The target, a bacterial 6-O-methylguanine DNA methyltransferase, had the sequence: MSDFFDRVYEVVARIPAGRVTTYGHIAAFLGAKRSARTVGWAMNQAAGTGLPCHRVVNRVGALSGRHAFEGPFVMEERLRSEGIAFKDDGCVDLGRHLWVPT

The binder, a nanobody, started from the sequence: QVQLVESGGGLVQAGGSLRLSCAASGSTFSPHLMGWYRQAPGKQRELVAAITRYGSAVYGDFVKGRFTISRGNAKNTVYLQMNSLSVEDTAVYYCAAFSYIGRGRLKLYWGQGTQVTVSS

Backbone model:
Amino acid sequence: MSDFFDRVYEVVARIPAGRVTTYGHIAAFLGAKRSARTVGWAMNQAAGTGLPCHRVVNRVGALSGRHAFEGPFVMEERLRSEGIAFKDDGCVDLGRHLWVPT
Amino acid sequence: QVQLVESGGGLVQAGGSLRLSCAASGSTFSPHLMGWYRQAPGKQRELVAAITRYGSAVYGDFVKGRFTISRGNAKNTVYLQMNSLSVEDTAVYYCAAFSYIGRGRLKLYWGQGTQVTVSS
């Protein structure tokens, strides 16, 4: 449990401004493809810490973790301030902004 | 029982440098994240820098390469090297640690803060 969270937070710390990744890409990178829900839980717990948790979105680019932030638009506002483009459906344009951990 | 002990704050002239230190008490405390936050009068507390257990760091946008966070190998210690200080950096600087508290919960722990005052 604790070691997995450390590995998740290490990946999150590396996400560049202007880019996003997904819960699934983090889970796959860590060798735990079925643990995307656990990654999501780790993001919810860390949203107030200053780690760039706002840069982690779901597989279609939706801001499913927005409720962990101090207001309903905080996650979106932070991403927009970093130059993230959104599609008409409200999802991040992953074609432009996806970062895959290596 | 976790206690965070800060040191290294004080008065410095603009353009100068300070190094802040923070140690967490307790031999079994192993936080996922440690860092520094600051609060100036009338402003909200804001991230300065945070570092993960394995050394990855994030910084607040205002830092702009002037500050460096690092982690000591023992005793859950972090350091903040602050260079090119300006009067806008005047604030109380708080050490913080983010750690598991059981039942699926994680908590931020806060130190008492150390005053940094930058004079022109």
């Amino acid at each position: 449990m604790s070691d997995f969270f450390d590995r998740v937070y290490e990946v999150v710390a590396r996400i560049p401004a202007g880019r996003v990744t997904t819960y699934g890409h983090i889970a796959a990178f860590l060798g735990a493809k079925r643990s995307a829900r656990t990654v999501g839980w780790a993001m919810n717990q860390a949203a107030g810490t200053g780690l760039p948790c706002h840069r982690v979105v779901n597989r279609v680019g939706a801001l499913s973790g927005r409720h962990a932030f101090e207001g309903p638009f905080v996650m979106e506002e932070r991403l927009r301030s970093e130059g993230i483009a959104f599609k008409d459906d409200g999802c991040v344009d992953l074609g432009r902004h996806l970062w895959v951990p290596t | 029982q976790v206690q965070l002990v800060e040191s290294g704050g004080g008065l410095v002239q603009a353009g100068g440098s300070l190094r802040l230190s923070c140690a967490a008490s307790g031999s079994t405390f192993s936080p996922h994240l440690m860092g520094w936050y600051r609060q100036a009068p009338g402003k909200q507390r804001e991230l300065v820098a945070a570092i993960t257990r394995y050394g990855s760091a994030v910084y607040g946008d205002f830092v702009k390469g002037r500050f460096t966070i690092s982690r000591g190998n023992a005793k859950n210690t972090v350091y903040l090297q602050m260079n090119s200080l300006s009067v806008e950096d005047t604030a109380v600087y708080y050490c913080a640690a983010f750690s598991y508290i059981g039942r699926g919960r994680l908590k931020l722990y806060w130190g008492q803060g150390t005053q940094v005052t930058v004079s022109s």

The site combined a helical face of the target, bearing D6, Y9, E10 and A13, with a helical stretch from W41 to A46 and the loop that followed it. The binder's CDR1 and CDR2 met the first face, CDR3 reached across to target Q45, and binder L33, Y37 and L47 lay against target loop residues T49 to L51. Residues are numbered sequentially along each chain, not by an antibody scheme.

Each round mutated the parent sequence, meaning the best design so far, and was judged against it. Every structure, gain, loss and neutral result described here was computed, not measured.

Round 1 made the mutation V58→P in CDR2, where the valine rested against target A13 and L51. It was predicted to be tolerated, with no real gain, and the parent sequence was kept. Proline retained the L51 contact but lost A13, while the backbone of binder G104 gained a hydrogen bond to target W41. These small changes may have offset each other.

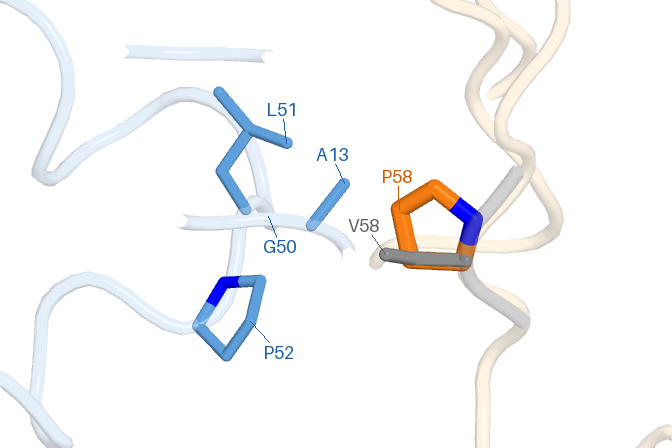
V58→P beside target A13, L51 and P52, with the old side chain in gray, the new one in orange and target residues in blue. These views use one predicted model apiece and draw its polar contacts as dashes; the text follows the consensus of the predictions, so the two can differ.

Round 2 combined V58→L/F98→N, replacing the same valine and a CDR3 phenylalanine that lay against target Y9, Q45, A46 and T49. The pair was predicted to be severely damaging, and no reliable bound structure emerged. Putting a small polar amide on a largely nonpolar patch was a plausible cause, although the two mutations could not be separated.

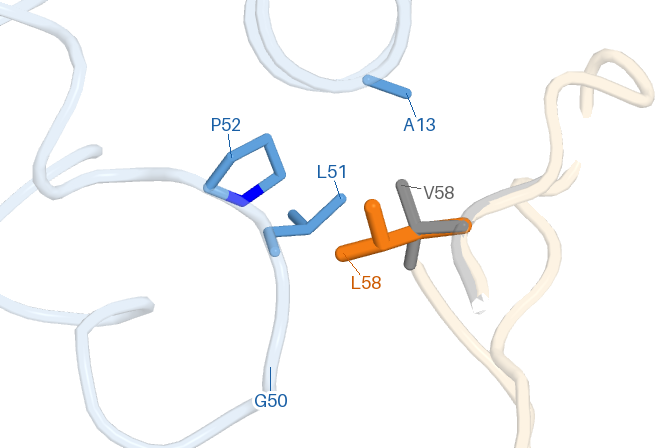
V58→L, laid onto the parent's pose, near target A13, G50, L51 and P52.

In round 3, S56→Y/A57→Y altered neighboring CDR2 positions. The serine had hydrogen-bonded to target E10, whereas the alanine had no consistent partner. This variant was predicted to be highly damaging and could not be placed on the target with confidence. The bulky rings may have disturbed the fit around E10, but either could have been responsible.

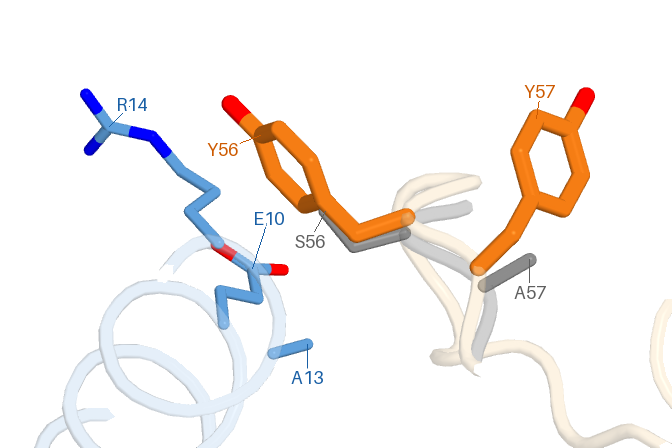
S56→Y/A57→Y with target E10, A13 and R14.

Round 4 tested G104→L in CDR3, where the glycine only grazed target W41 and Q45. The prediction was strongly damaging, leaving no trustworthy complex to inspect. Glycine fits tight spaces and permits backbone angles that other residues resist, and the loop probably needed one of those properties.

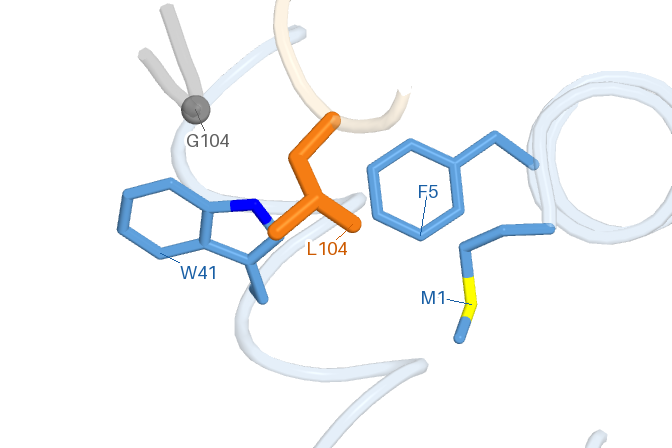
G104→L near target M1, F5 and W41.

Round 5 introduced H32→A/L106→N. In CDR1, the histidine had touched target S2, D6 and Y9 and hydrogen-bonded to D6. In CDR3, the leucine had leaned on target F5 and Q45, with a backbone hydrogen bond to Q45. The combination was predicted to be advantageous and became the parent sequence. A32 touched only Y9, while N106 kept the backbone bond and added a side-chain hydrogen bond to Q45. The backbone of binder G104 also bonded to target W41 and Q45. Better polar pairing along CDR3 may have outweighed the lost packing, though neither mutation could be credited alone.

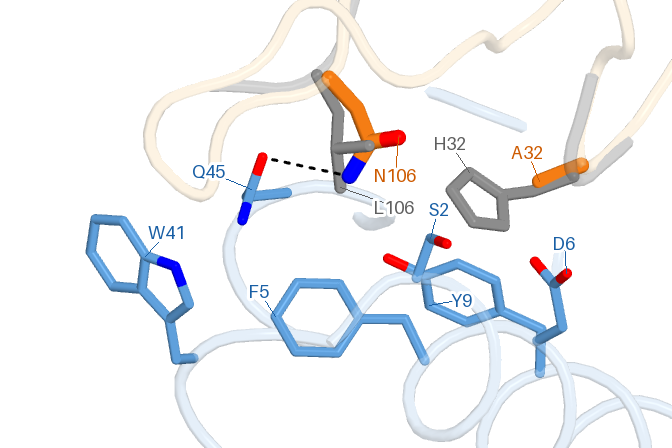
H32→A/L106→N among target S2, F5, D6, Y9, W41 and Q45.

Round 6 made S56→R, removing the hydroxyl that bonded to target E10. The mutation was predicted to be damaging. Arginine formed a salt bridge with E10 and reached target A13 and R14, but this brought its positive charge close to that of R14. Repulsion and added bulk probably cost more than the salt bridge returned.

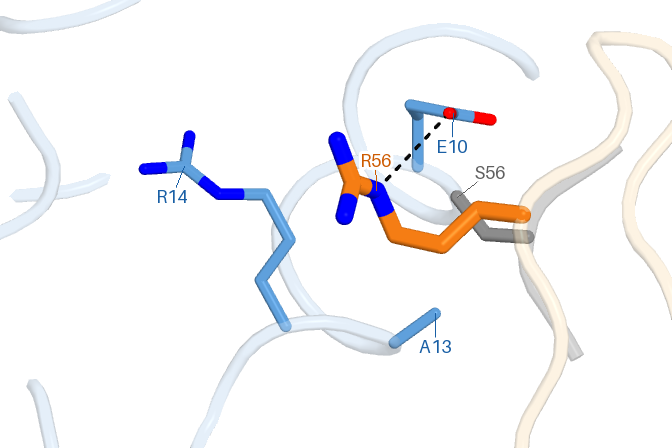
S56→R beside target E10, A13 and R14.

In round 7, G55→Y replaced a CDR2 glycine that only brushed target E10. Tyrosine was predicted to be tolerated, with a neutral effect, and was not carried forward. It hardly engaged E10 either, suggesting that the ring lay clear of the interface. Elsewhere, binder Y37 lost its packing against target T49 without evident cost.

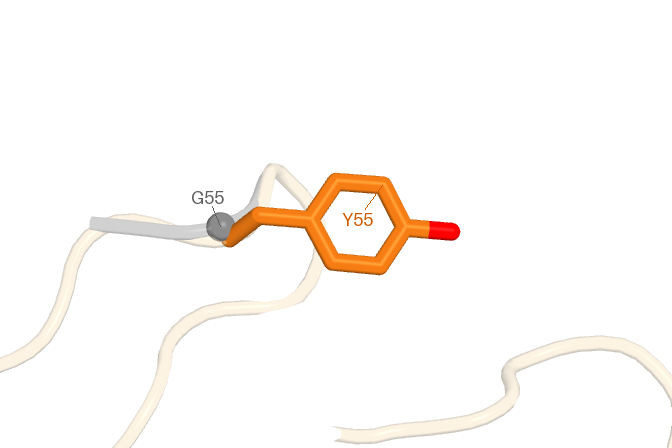
G55→Y, with no target residue close enough to be drawn.

Round 8 paired A32→E/F98→L. The alanine had touched target Y9, and the phenylalanine had covered Y9, Q45, A46 and T49. Together the mutations were predicted to be severely damaging, and the model found no dependable binding arrangement. Glutamate would have brought extra bulk and a negative charge near target D6, a possible explanation that this round alone could not establish.

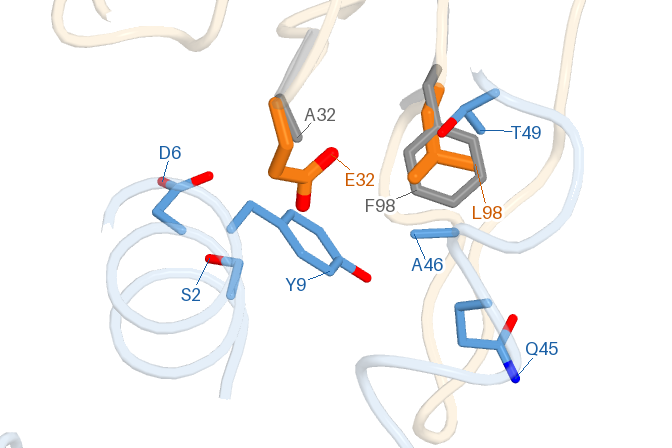
A32→E/F98→L with target D6, Y9, Q45, A46 and T49.

Round 9 tested Y54→L/F98→N. The CDR2 tyrosine had hydrogen-bonded to target D3 and lain across D6 and E10, while F98 occupied its patch between target Y9 and T49. A strongly damaging effect was predicted. L54 kept the packing but not the hydrogen bond, N98 merely skimmed target Q45, and binder G104 lost its bond to W41. New contacts from binder L33, Y37 and T52 did not compensate. Both variants carrying N98 had fared badly, which suggested a need for nonpolar packing there without isolating it.

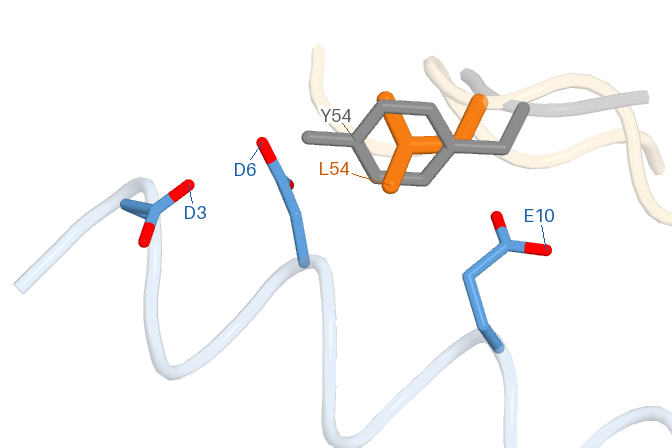
Y54→L beside target D3, D6 and E10.

Round 10 made A32→L, enlarging the side chain that touched target Y9. This was predicted to be damaging. Leucine reached D6 as well as Y9, and binder N106 gained contact with target F5, but binder Y54 lost its hydrogen bond to D3. The larger residue may have shifted the binder's seating on the helix, so that added contact did not mean better fit.

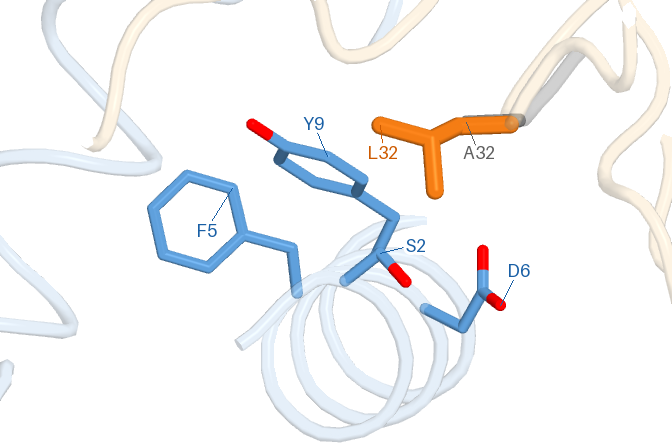
A32→L near target S2, F5, D6 and Y9.

In round 11, R53→Q replaced a CDR2 arginine that lay against target D6 and formed a salt bridge with it. The mutation was predicted to be advantageous and entered the parent sequence. Glutamine stayed against D6 and hydrogen-bonded to it, although the bond from binder Y54 to target D3 was lost. Surface salt bridges often contribute little after desolvation, and the shorter, neutral side chain may have satisfied D6 at lower cost.

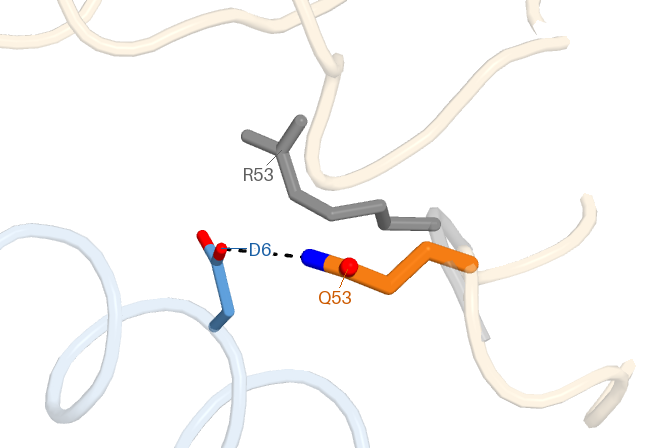
R53→Q beside target D6.

Round 12 combined Y54→H/R105→H. The tyrosine had rested on target D6 and E10, and the CDR3 arginine on target W41. The variant was predicted to be highly damaging and yielded no credible complex. Histidine offers less surface than tyrosine and less reach than arginine, so either contact, or both, might have suffered.

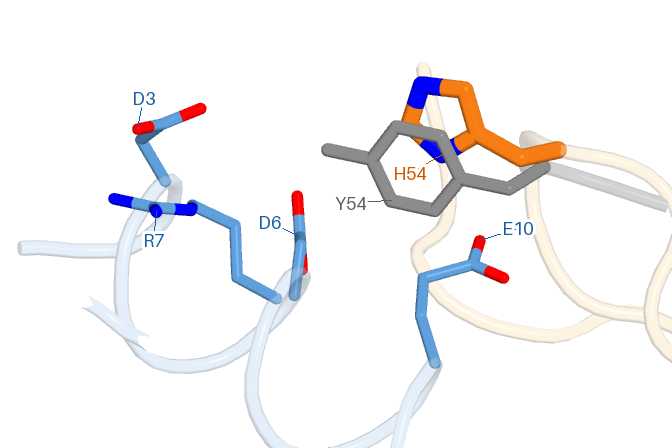
Y54→H with target D3, D6, R7 and E10.

Round 13 tested F98→L alone, removing the ring that contacted target Y9, Q45, A46 and T49. Leucine was predicted to be advantageous and was carried forward. It retained Y9, A46 and T49 while releasing Q45, against which binder N106 now packed. Binder L108 gained contact with target G48 and binder Y54 regained its bond to D3, although G104 lost its bond to Q45. A smaller nonpolar residue apparently let the surrounding interface settle. The result also pointed to A32→E as the likelier problem in round 8, though that parent had differed at position 53.

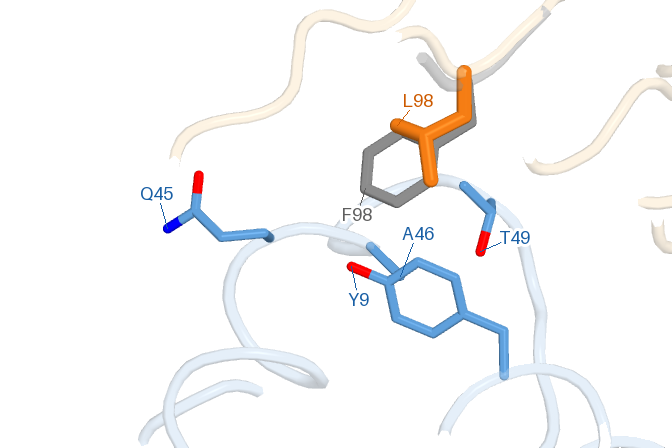
F98→L among target Y9, Q45, A46 and T49.

Round 14 made G104→Y at the glycine whose backbone bonded to target W41. It was predicted to be severely damaging. Yet the tyrosine touched target M1 and W41 and made backbone bonds to W41 and Q45, and binder Y100 gained contacts with target S2, F5 and D6, while L108 lost G48. These contacts did not explain so large a penalty. Taken with round 4, the outcome suggested that the loop's shape depended on glycine.

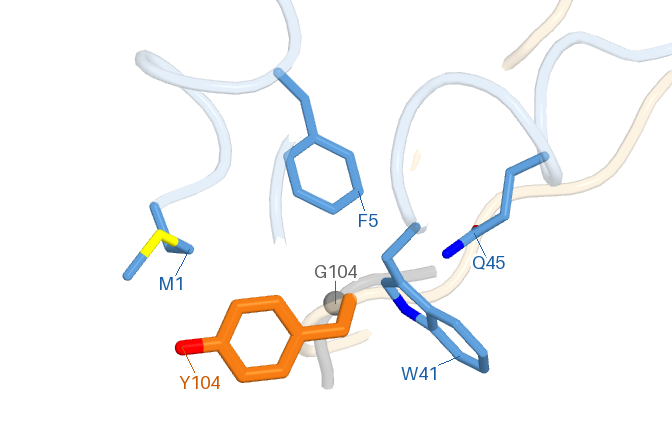
G104→Y near target M1, F5, W41 and Q45.

In round 15, A32→Y put an aromatic ring in place of the methyl group touching target Y9. The predicted effect was strongly damaging, and the binder could not be positioned reliably. Leucine and tyrosine had now both done worse than alanine, the larger by more, as would be expected if space were limited.

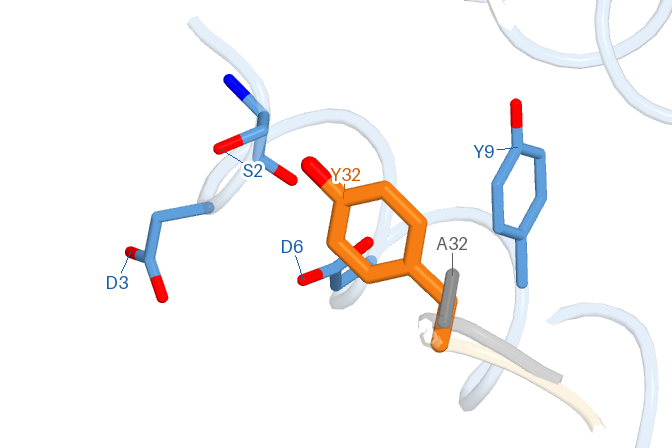
A32→Y, laid onto the parent's pose, with target S2, D3, D6 and Y9.

Round 16 tested N106→D. By then the asparagine hydrogen-bonded to target Y9, lay against Q45 and held a backbone bond to it. Despite its similar shape, aspartate was predicted to be highly damaging, with no convincing bound structure. Its side chain cannot ordinarily donate a hydrogen bond, and its charge may have been costly to bury.

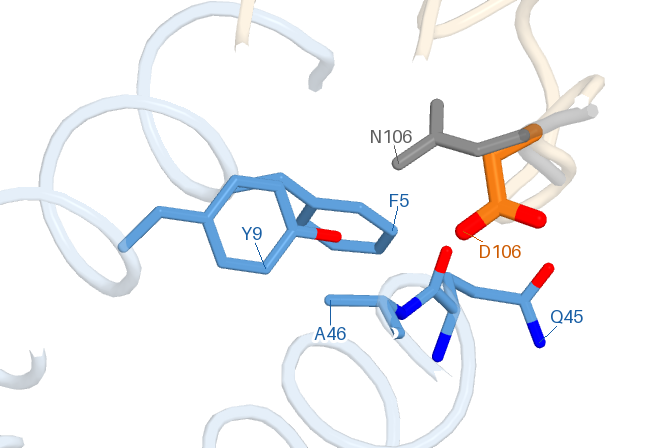
N106→D, laid onto the parent's pose, near target F5, Y9, Q45 and A46.

Round 17 made N106→Q, lengthening the amide side chain that engaged target Y9 and Q45. This mutation was predicted to be damaging. Glutamine preserved those interactions and added packing against Y9, and binder L98 and Y100 gained contacts, but binder L108 came away from target G48 and T49. The extra methylene may have displaced that part of CDR3 from the target loop.

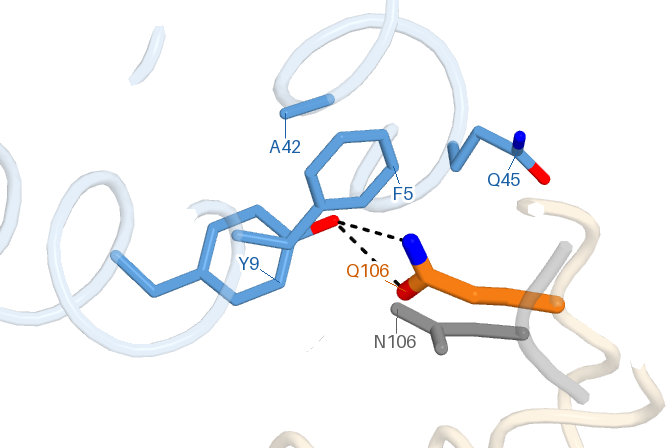
N106→Q beside target F5, Y9, A42 and Q45.

The best design overall came from round 13 and carried H32→A/R53→Q/F98→L/L106→N. Together these mutations were predicted to be strongly advantageous over the start, and the interface was modelled with confidence. Its sequence was: QVQLVESGGGLVQAGGSLRLSCAASGSTFSPALMGWYRQAPGKQRELVAAITQYGSAVYGDFVKGRFTISRGNAKNTVYLQMNSLSVEDTAVYYCAALSYIGRGRNKLYWGQGTQVTVSS

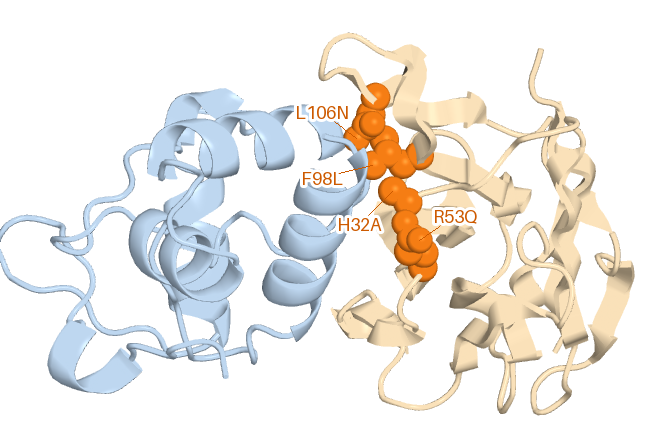
The final complex, with the target in pale blue, the binder in pale orange and the side chains of H32→A/R53→Q/F98→L/L106→N as orange spheres.

Along the target's acidic face of D3, D6 and E10, the predictions favored neutral hydrogen-bonding residues in CDR2: T52, Q53, Y54 and S56. Around target Y9, they favored a small alanine at binder position 32, a medium-sized nonpolar leucine at 98, and a short, neutral asparagine at 106 linking Y9 to Q45. Target W41 was met by the backbone of binder G104 and by R105. Binder L33, Y37, L47 and L108 covered the target loop, though their preferences went untested, and positions 55 and 58 each accepted a substitution without benefit.

The predictions disfavored bulk at binder positions 32 and 104, arginine at 56 near target R14, a longer amide or an acid at 106, and probably a polar residue at 98. Overall, they rewarded side chains that suited the available space more than those that simply added contacts or salt bridges.